Scientist: The target is a DNA transformation protein from Chelatococcus, and the binder is an antibody Fv.

Target sequence: MRDADDIAELFAPFRPVGIRRMFGGLGIYAEGKMFALAVDGEVYLKTDAAFAEALGHLGSRPFAYARKDGRVVTLSYWLLPDAAYDEPDMLADLSARALSIAGARP

Starting Fv: VH: EVQLVESGPGLVQPSQSLSITCTVSGFPVKSRGIHWVRQSPGKGLEWLGVILRFDKTRYNAAFISRLSITKDNSKSQVFFKMNSLQPNDTAVYYCDRSRGSSSGLDYWGQGTLVTVSA VL: DVLMTQSPLSLPVSLGDQASISCRSSQTLVDYYGYNRLEWYLQKPGQSPKLLIYKASNRAYGVPDRFSGSGSGTDFTLKISRVEAEDLGVYYCFQSEVTPATFGGGTKLEIK

Predicted complex (target, then binder):
Amino acid sequence: MRDADDIAELFAPFRPVGIRRMFGGLGIYAEGKMFALAVDGEVYLKTDAAFAEALGHLGSRPFAYARKDGRVVTLSYWLLPDAAYDEPDMLADLSARALSIAGARP
Amino acid sequence: EVQLVESGPGLVQPSQSLSITCTVSGFPVKSRGIHWVRQSPGKGLEWLGVILRFDKTRYNAAFISRLSITKDNSKSQVFFKMNSLQPNDTAVYYCDRSRGSSSGLDYWGQGTLVTVSA
Amino acid sequence: DVLMTQSPLSLPVSLGDQASISCRSSQTLVDYYGYNRLEWYLQKPGQSPKLLIYKASNRAYGVPDRFSGSGSGTDFTLKISRVEAEDLGVYYCFQSEVTPATFGGGTKLEIK
Repeated sequence: MRDADDIAELFAPFRPVGIRRMFGGLGIYAEGKMFALAVDGEVYLKTDAAFAEALGHLGSRPFAYARKDGRVVTLSYWLLPDAAYDEPDMLADLSARALSIAGARP
Repeated sequence: EVQLVESGPGLVQPSQSLSITCTVSGFPVKSRGIHWVRQSPGKGLEWLGVILRFDKTRYNAAFISRLSITKDNSKSQVFFKMNSLQPNDTAVYYCDRSRGSSSGLDYWGQGTLVTVSA
Repeated sequence: DVLMTQSPLSLPVSLGDQASISCRSSQTLVDYYGYNRLEWYLQKPGQSPKLLIYKASNRAYGVPDRFSGSGSGTDFTLKISRVEAEDLGVYYCFQSEVTPATFGGGTKLEIK
């Protein structure tokens, strides 16, 4: 996933999204909330523990990066399953769940 | 009418690279996943990898170290490159279209025979 | 990798017979939506494979209704109610639920 037009097309089955540049990638927004991010050609969805487990069964993994000191930091964003790139309904369902999770913050 | 046509070198020397071009017509190549499958007498049908919508790629782990799939949407072409060929890589190579939101490879090319000399 | 095991490897028939081909997977093929990601292909001599059945039981475009697919999870069957000469060739099952996608070893349908 390389540019804002591709991201907008990918998420069209879900809804129009806002896209903002951030360090190392793009933040993907709906309803003013970041529910996904794009880094190094991969898309990641916002998760809670239950959603992360479900995505893990679909072959997903958490977004992680190494700090200069060698520590690996993981975020609560998990890889969009490959099938969702060819399955618009799956893309929409997973995105809706990610957005709901993003909106659940107190 | 949907068509996929593979164009490859026919004969390859051992340790050389293989390049095959899949030319598609009847649909925008960006709209569907394009899979690569080969068929050999010893191994039957083997799935090699896919280039999905938005240039997302996945490779069979057995081939990931030597396989690259790319595409040019404006030319309606998908490019398959595999390095370090051995005689057991002799096969008919196919490019195939994904059905999209359902499973299956609904259109196959006629295939191109690639022979790696012994 | 998911192992796809077909039986029989060769199925000799007379024209007009019913034929039944089995495919078993080493793990479930049920996807996120509850569909079985299992396809059947026919490869006639000198041709590339053609899709017959997708999602275990749905006939692809142009496939005669004498072909039917059934099964779920790990056990799948392709049936041909009345074999015709154009049905001869090699049948392959294929799973696309788990990467790498994998094919069965094939079942050759041939005249006795």

Where does the antibody sit?

Colleague: On a largely helical surface with many acidic residues. All structures and binding effects here are computed from a model's view of the interface, not measured. Numbering runs sequentially along each chain, without an antibody scheme.

VH L52 rests against target D82, Y85 and D86, and VH F54 against target M1, D6, E9 and L10. VH K56, VH R58 and VL R37 form salt bridges with target E42, D82 and E87, respectively. VL Y32 covers target L58 and L94, while VL Y33 lies on target M90.

Scientist: What happens with VH R53Y/S98T plus VL Y32N/Y33N?

Colleague: That candidate is predicted to bind far worse than the start, which remains the working design. The model cannot place it reliably. VH R53 and S98 only graze the target, whereas the VL tyrosines cover hydrophobic side chains that small, polar asparagines would probably leave exposed. The edits come together, so none can be singled out.

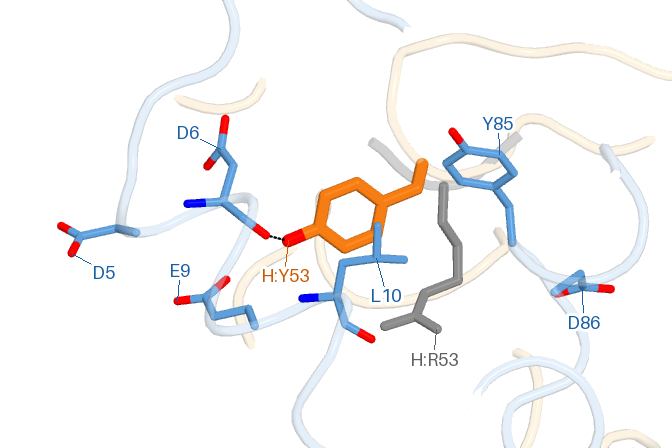
VH R53Y, with the old side chain gray and the new one orange, beside target residues including E9, Y85 and D86 in blue. In every panel, a dashed line is a polar contact in that particular model; the text goes by what most predictions agree on, which may be fewer bonds.

Scientist: And VL E97L?

Colleague: It comes out ahead in the prediction and becomes the working design. The glutamate in CDR-L3 has no consistent partner, while leucine brushes target L58. VL Y32 also gains packing against target F51, and VL Y33 against target D93. A nonpolar neighbour may suit target L58 better than a charge, helping CDR-L1 settle.

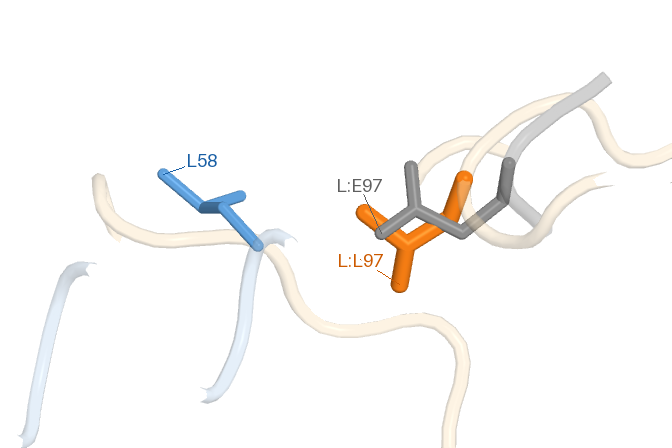
VL E97L beside target L58.

Scientist: What about VL L97F at the same position?

Colleague: Predicted binding is about the same, so leucine stays. Phenylalanine sits more fully against target L58, but VL Y32 loses its packing with target F51. The local gain and the loss elsewhere may cancel.

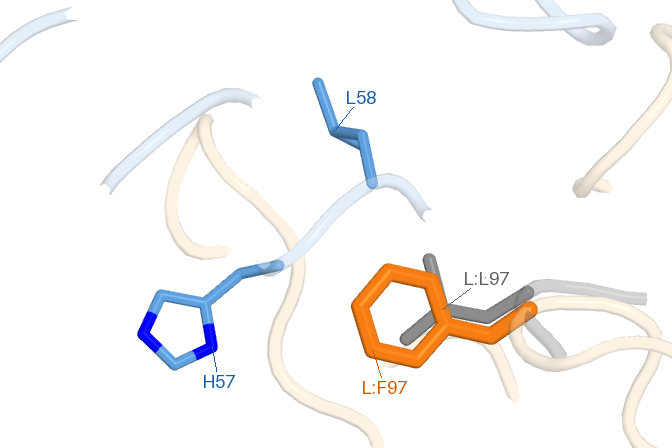
VL L97F with target H57 and L58.

Scientist: How does VH G33D fare?

Colleague: It comes out far behind in the prediction and is dropped. This CDR-H1 glycine hydrogen bonds through its backbone to target D86. The candidate has no dependable pose, but aspartate would plausibly crowd that spot and repel the target's carboxylate.

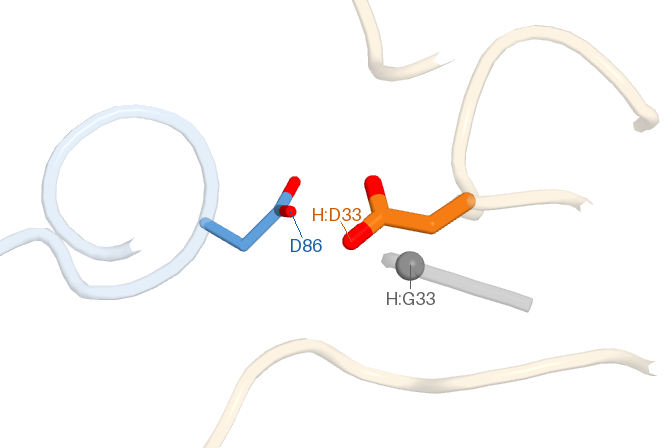
VH G33D next to target D86.

Scientist: What does VH G100R do?

Colleague: It is predicted to bind far better, and joins VL E97L in the working design. The CDR-H3 glycine skims target D86, E87 and P88, and arginine merely skims D86 and E87, so its own contacts don't explain the gain. Elsewhere, VH R53 now hydrogen bonds to the backbone of target Y85, lies against target D86 and bonds to it through its own backbone. Extra positive charge near this acidic stretch may encourage that closer fit.

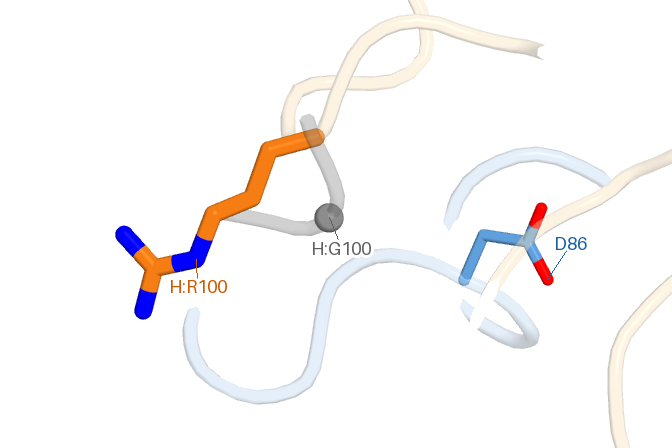
VH G100R near target D86.

Scientist: Suppose we combine VH L52V/K56S with VL D31Y/L97Q?

Colleague: That falls far behind in the prediction, with no trustworthy placement, and the working design stands. Serine probably cannot reproduce the reach of VH K56, which pairs with target E42, bonds to the backbone of target G41 and leans on target Y85. Valine shortens VH L52, and glutamine puts a polar group where VL L97 now nestles against target L58. VL D31 only grazes that leucine. Any of these edits could contribute.

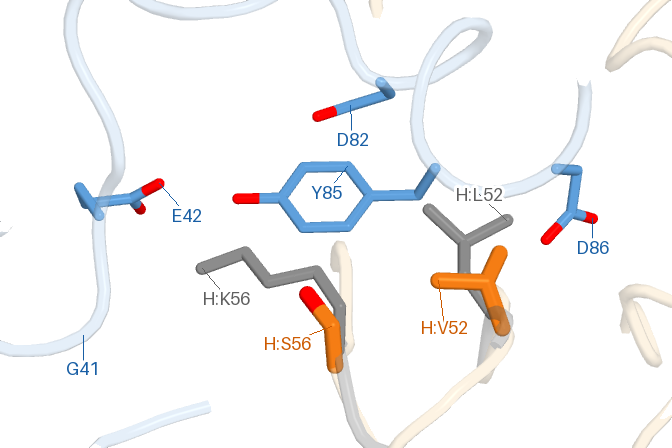
VH L52V/K56S laid onto the earlier design's pose, with target G41, E42, D82, Y85 and D86.

Scientist: And VH R53S alone?

Colleague: It is predicted to bind far worse, so arginine stays. Serine keeps the backbone hydrogen bond to target D86 and adds one from its side chain. However, it loses the bond to the backbone of target Y85 and the packing against Y85 and D86. Arginine's length and positive charge seem to matter more at this CDR-H2 position than the new bond.

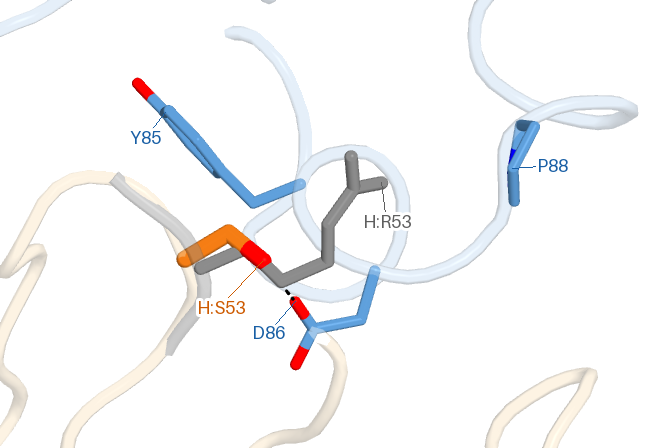
VH R53S with target Y85, D86 and P88.

Scientist: What about its neighbour, with VH L52E?

Colleague: That candidate comes out far behind in the prediction and is set aside. Leucine fits against target D82, Y85 and D86, whereas the glutamate version finds no convincing pose. Placing a carboxylate between those aspartates would probably cause repulsion while sacrificing nonpolar contact with the tyrosine.

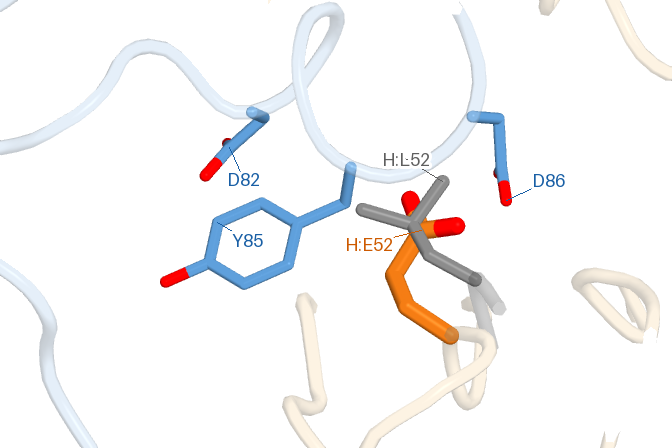
VH L52E among target D82, Y85 and D86.

Scientist: How about VH G33F/R53V/F54M with VL Y32I?

Colleague: It is predicted to bind far worse, and nothing carries forward. With its placement uncertain, only the old contacts offer clues. The edits put a bulky ring where VH G33 approaches target D86, remove the VH R53 side chain that reaches target Y85, and take the VH F54 ring away from target M1, E9 and L10. They also remove the VL Y32 hydroxyl, and that residue now hydrogen bonds to target R97. Their separate costs are unknown.

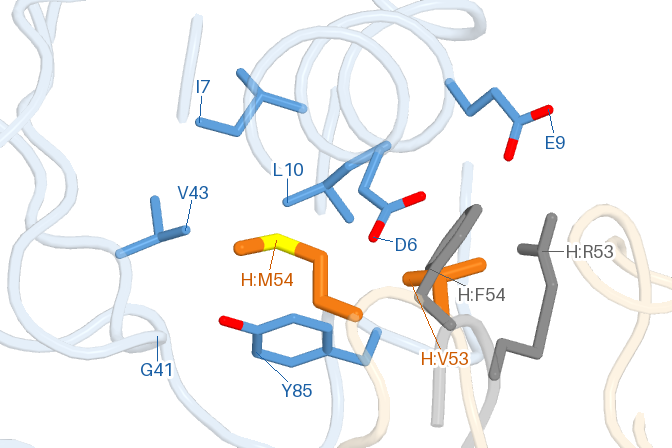
VH R53V/F54M with target residues including D6, E9, L10 and Y85.

Scientist: What comes of VH L52Y/R53G/S101E with VL Y32F?

Colleague: It comes out behind in the prediction, so the working design is unchanged. Tyrosine at VH 52 keeps leucine's partners, but glycine at VH 53 retains only a faint touch on target Y85. VH S101 grazes target E87, while its glutamate replacement sits near the like charge of target D89. Phenylalanine at VL 32 holds on to target L94 but loses A54, L58 and the hydrogen bond to R97. A new salt bridge between VH K30 and target E9 apparently cannot offset the combined changes.

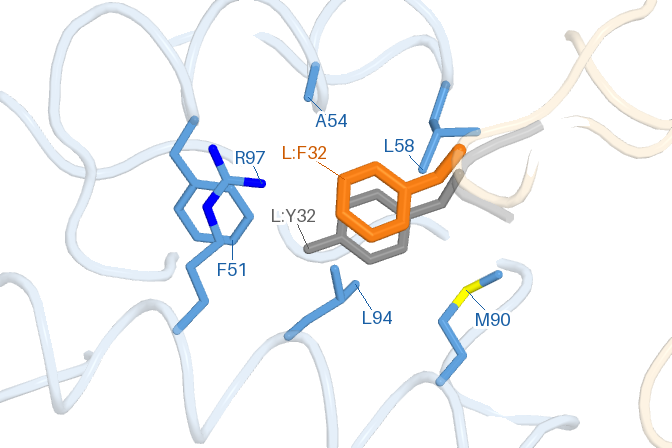
VL Y32F with target residues including A54, L58, L94 and R97.

Scientist: And VH F54L/S102N together with VL Y33G/R37N?

Colleague: That is predicted to bind far worse, without a settled pose, and is discarded. Glycine removes the VL Y33 side chain, which covers target M90 and D93 and hydrogen bonds to D93. Neutral asparagine cannot replace the salt bridge from VL R37 to target E87. Leucine offers less surface than VH F54 to the target's N-terminal region, while VH S102 has just a glancing contact with target E87. The losses may add up, but none is isolated.

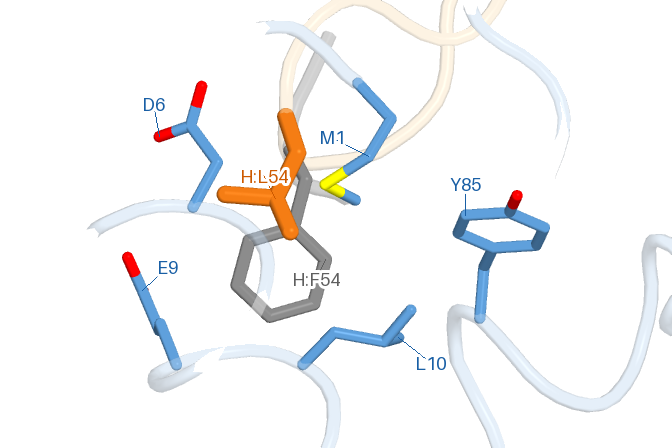
VH F54L with target M1, D6, E9, L10 and Y85.

Scientist: What does VH F54R do by itself?

Colleague: It lands far behind in the prediction, so phenylalanine stays. The antibody adopts a different pose. Instead of covering target M1, E9 and L10, the arginine forms salt bridges with target E42 and D82 and lies against Y85. Even on an acidic target, new charge pairs apparently need not compensate for a well-seated ring.

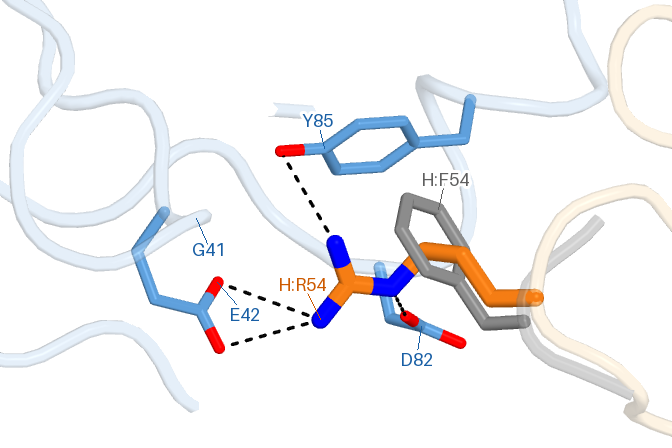
VH F54R, with the old binder laid onto the new pose, near target G41, E42, D82 and Y85.

Scientist: How does VH F54L/R58W with VL Y32M/L97Y compare?

Colleague: It is predicted to bind far worse and is not kept. No reliable complex emerges. Tryptophan cannot make the salt bridges that VH R58 forms with target E42 and D82. The aromatic rings at VH 54 and VL 32 also disappear, and a larger side chain replaces VL L97 beside target L58. Lost charge pairing and altered shape are both plausible causes.

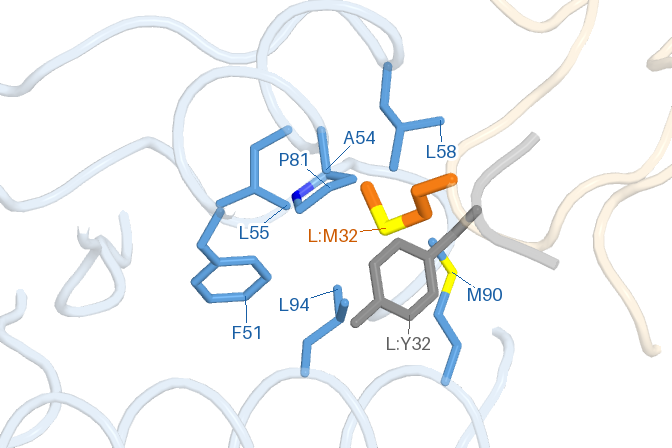
VL Y32M laid onto the earlier design's pose, with target residues including F51, A54, L58 and L94.

Scientist: What about VL L97V?

Colleague: It comes out far behind in the prediction, and leucine is retained. Leucine sits snugly against target L58, while valine only brushes H57 and L58. Since phenylalanine is tolerated here, reach seems to matter alongside hydrophobicity, though this modest contact change hardly explains so large a drop.

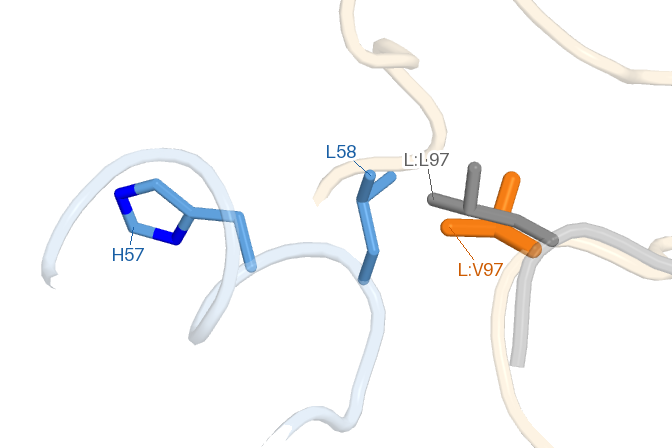
VL L97V beside target H57 and L58.

Scientist: And VH G33S/K56I with VL V30I/V98L?

Colleague: That candidate is predicted to bind better and becomes the working design. Serine at VH 33 keeps the backbone hydrogen bond to target D86 and adds one through its hydroxyl. Isoleucine at VH 56 stays on target Y85 but gives up lysine's bonds to G41 and E42. VL 30 has no regular target contact before or after, and VL 98 trades packing on target L58 for a light touch on G59.

Nearby, VH R53 gains a salt bridge with target E9, and VH F54 gains a backbone-to-backbone bond with target M1 and packing on Y85. Meanwhile, VH L52 loses its packing on target D86, and VH R53 loses its packing on target Y85 and its backbone bond to D86. The credit belongs to the whole set.

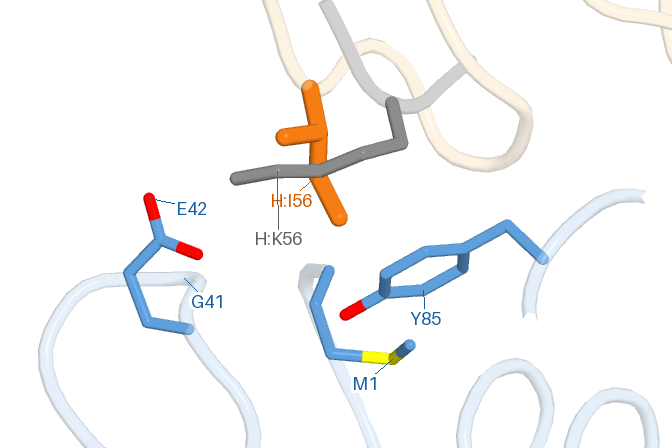
VH K56I with target M1, G41, E42 and Y85.

Scientist: Which design is best overall?

Colleague: The one carrying VH G33S/K56I/G100R and VL V30I/E97L/V98L. It is predicted to bind far better than the start, with a confidently modelled interface.

Final Fv: VH: EVQLVESGPGLVQPSQSLSITCTVSGFPVKSRSIHWVRQSPGKGLEWLGVILRFDITRYNAAFISRLSITKDNSKSQVFFKMNSLQPNDTAVYYCDRSRRSSSGLDYWGQGTLVTVSA VL: DVLMTQSPLSLPVSLGDQASISCRSSQTLIDYYGYNRLEWYLQKPGQSPKLLIYKASNRAYGVPDRFSGSGSGTDFTLKISRVEAEDLGVYYCFQSLLTPATFGGGTKLEIK

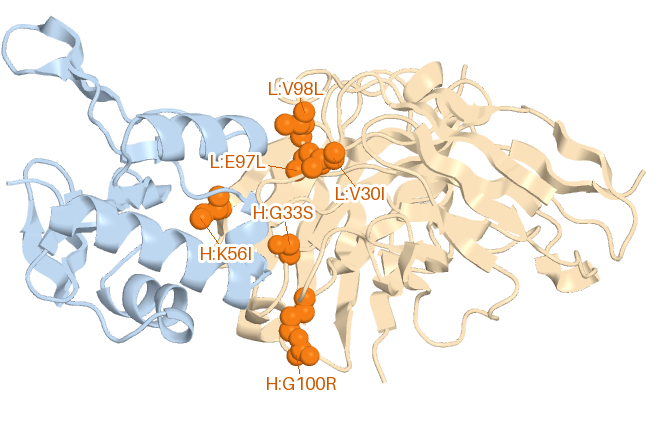
The whole final complex, with the target pale blue, the binder pale orange and side chains that differ from the start as orange spheres.

Scientist: So what does this target want from a binder?

Colleague: The predictions favor positive charges and hydrogen bond donors around its acidic residues. VH R53 reaches target E9 and the Y85 backbone, VH R58 meets target E42 and D82, and VL R37 meets target E87. The small hydroxyls of VH S33 and S98 engage target D86, with arginine favored nearby at VH 100.

They also favor well-fitted nonpolar surfaces: VH L52 and I56 on target Y85, VH F54 on the N-terminal region, and leucine or phenylalanine at VL 97 beside target L58. The tyrosines at VL 32 and 33 combine packing with hydrogen bonds, although they, like VL R37 and VH R58, are only edited in combinations.

The predictions argue against acidic side chains at VH 33 or 52, short ones at VH 53 or VL 97, and exchanging the VH F54 ring for arginine.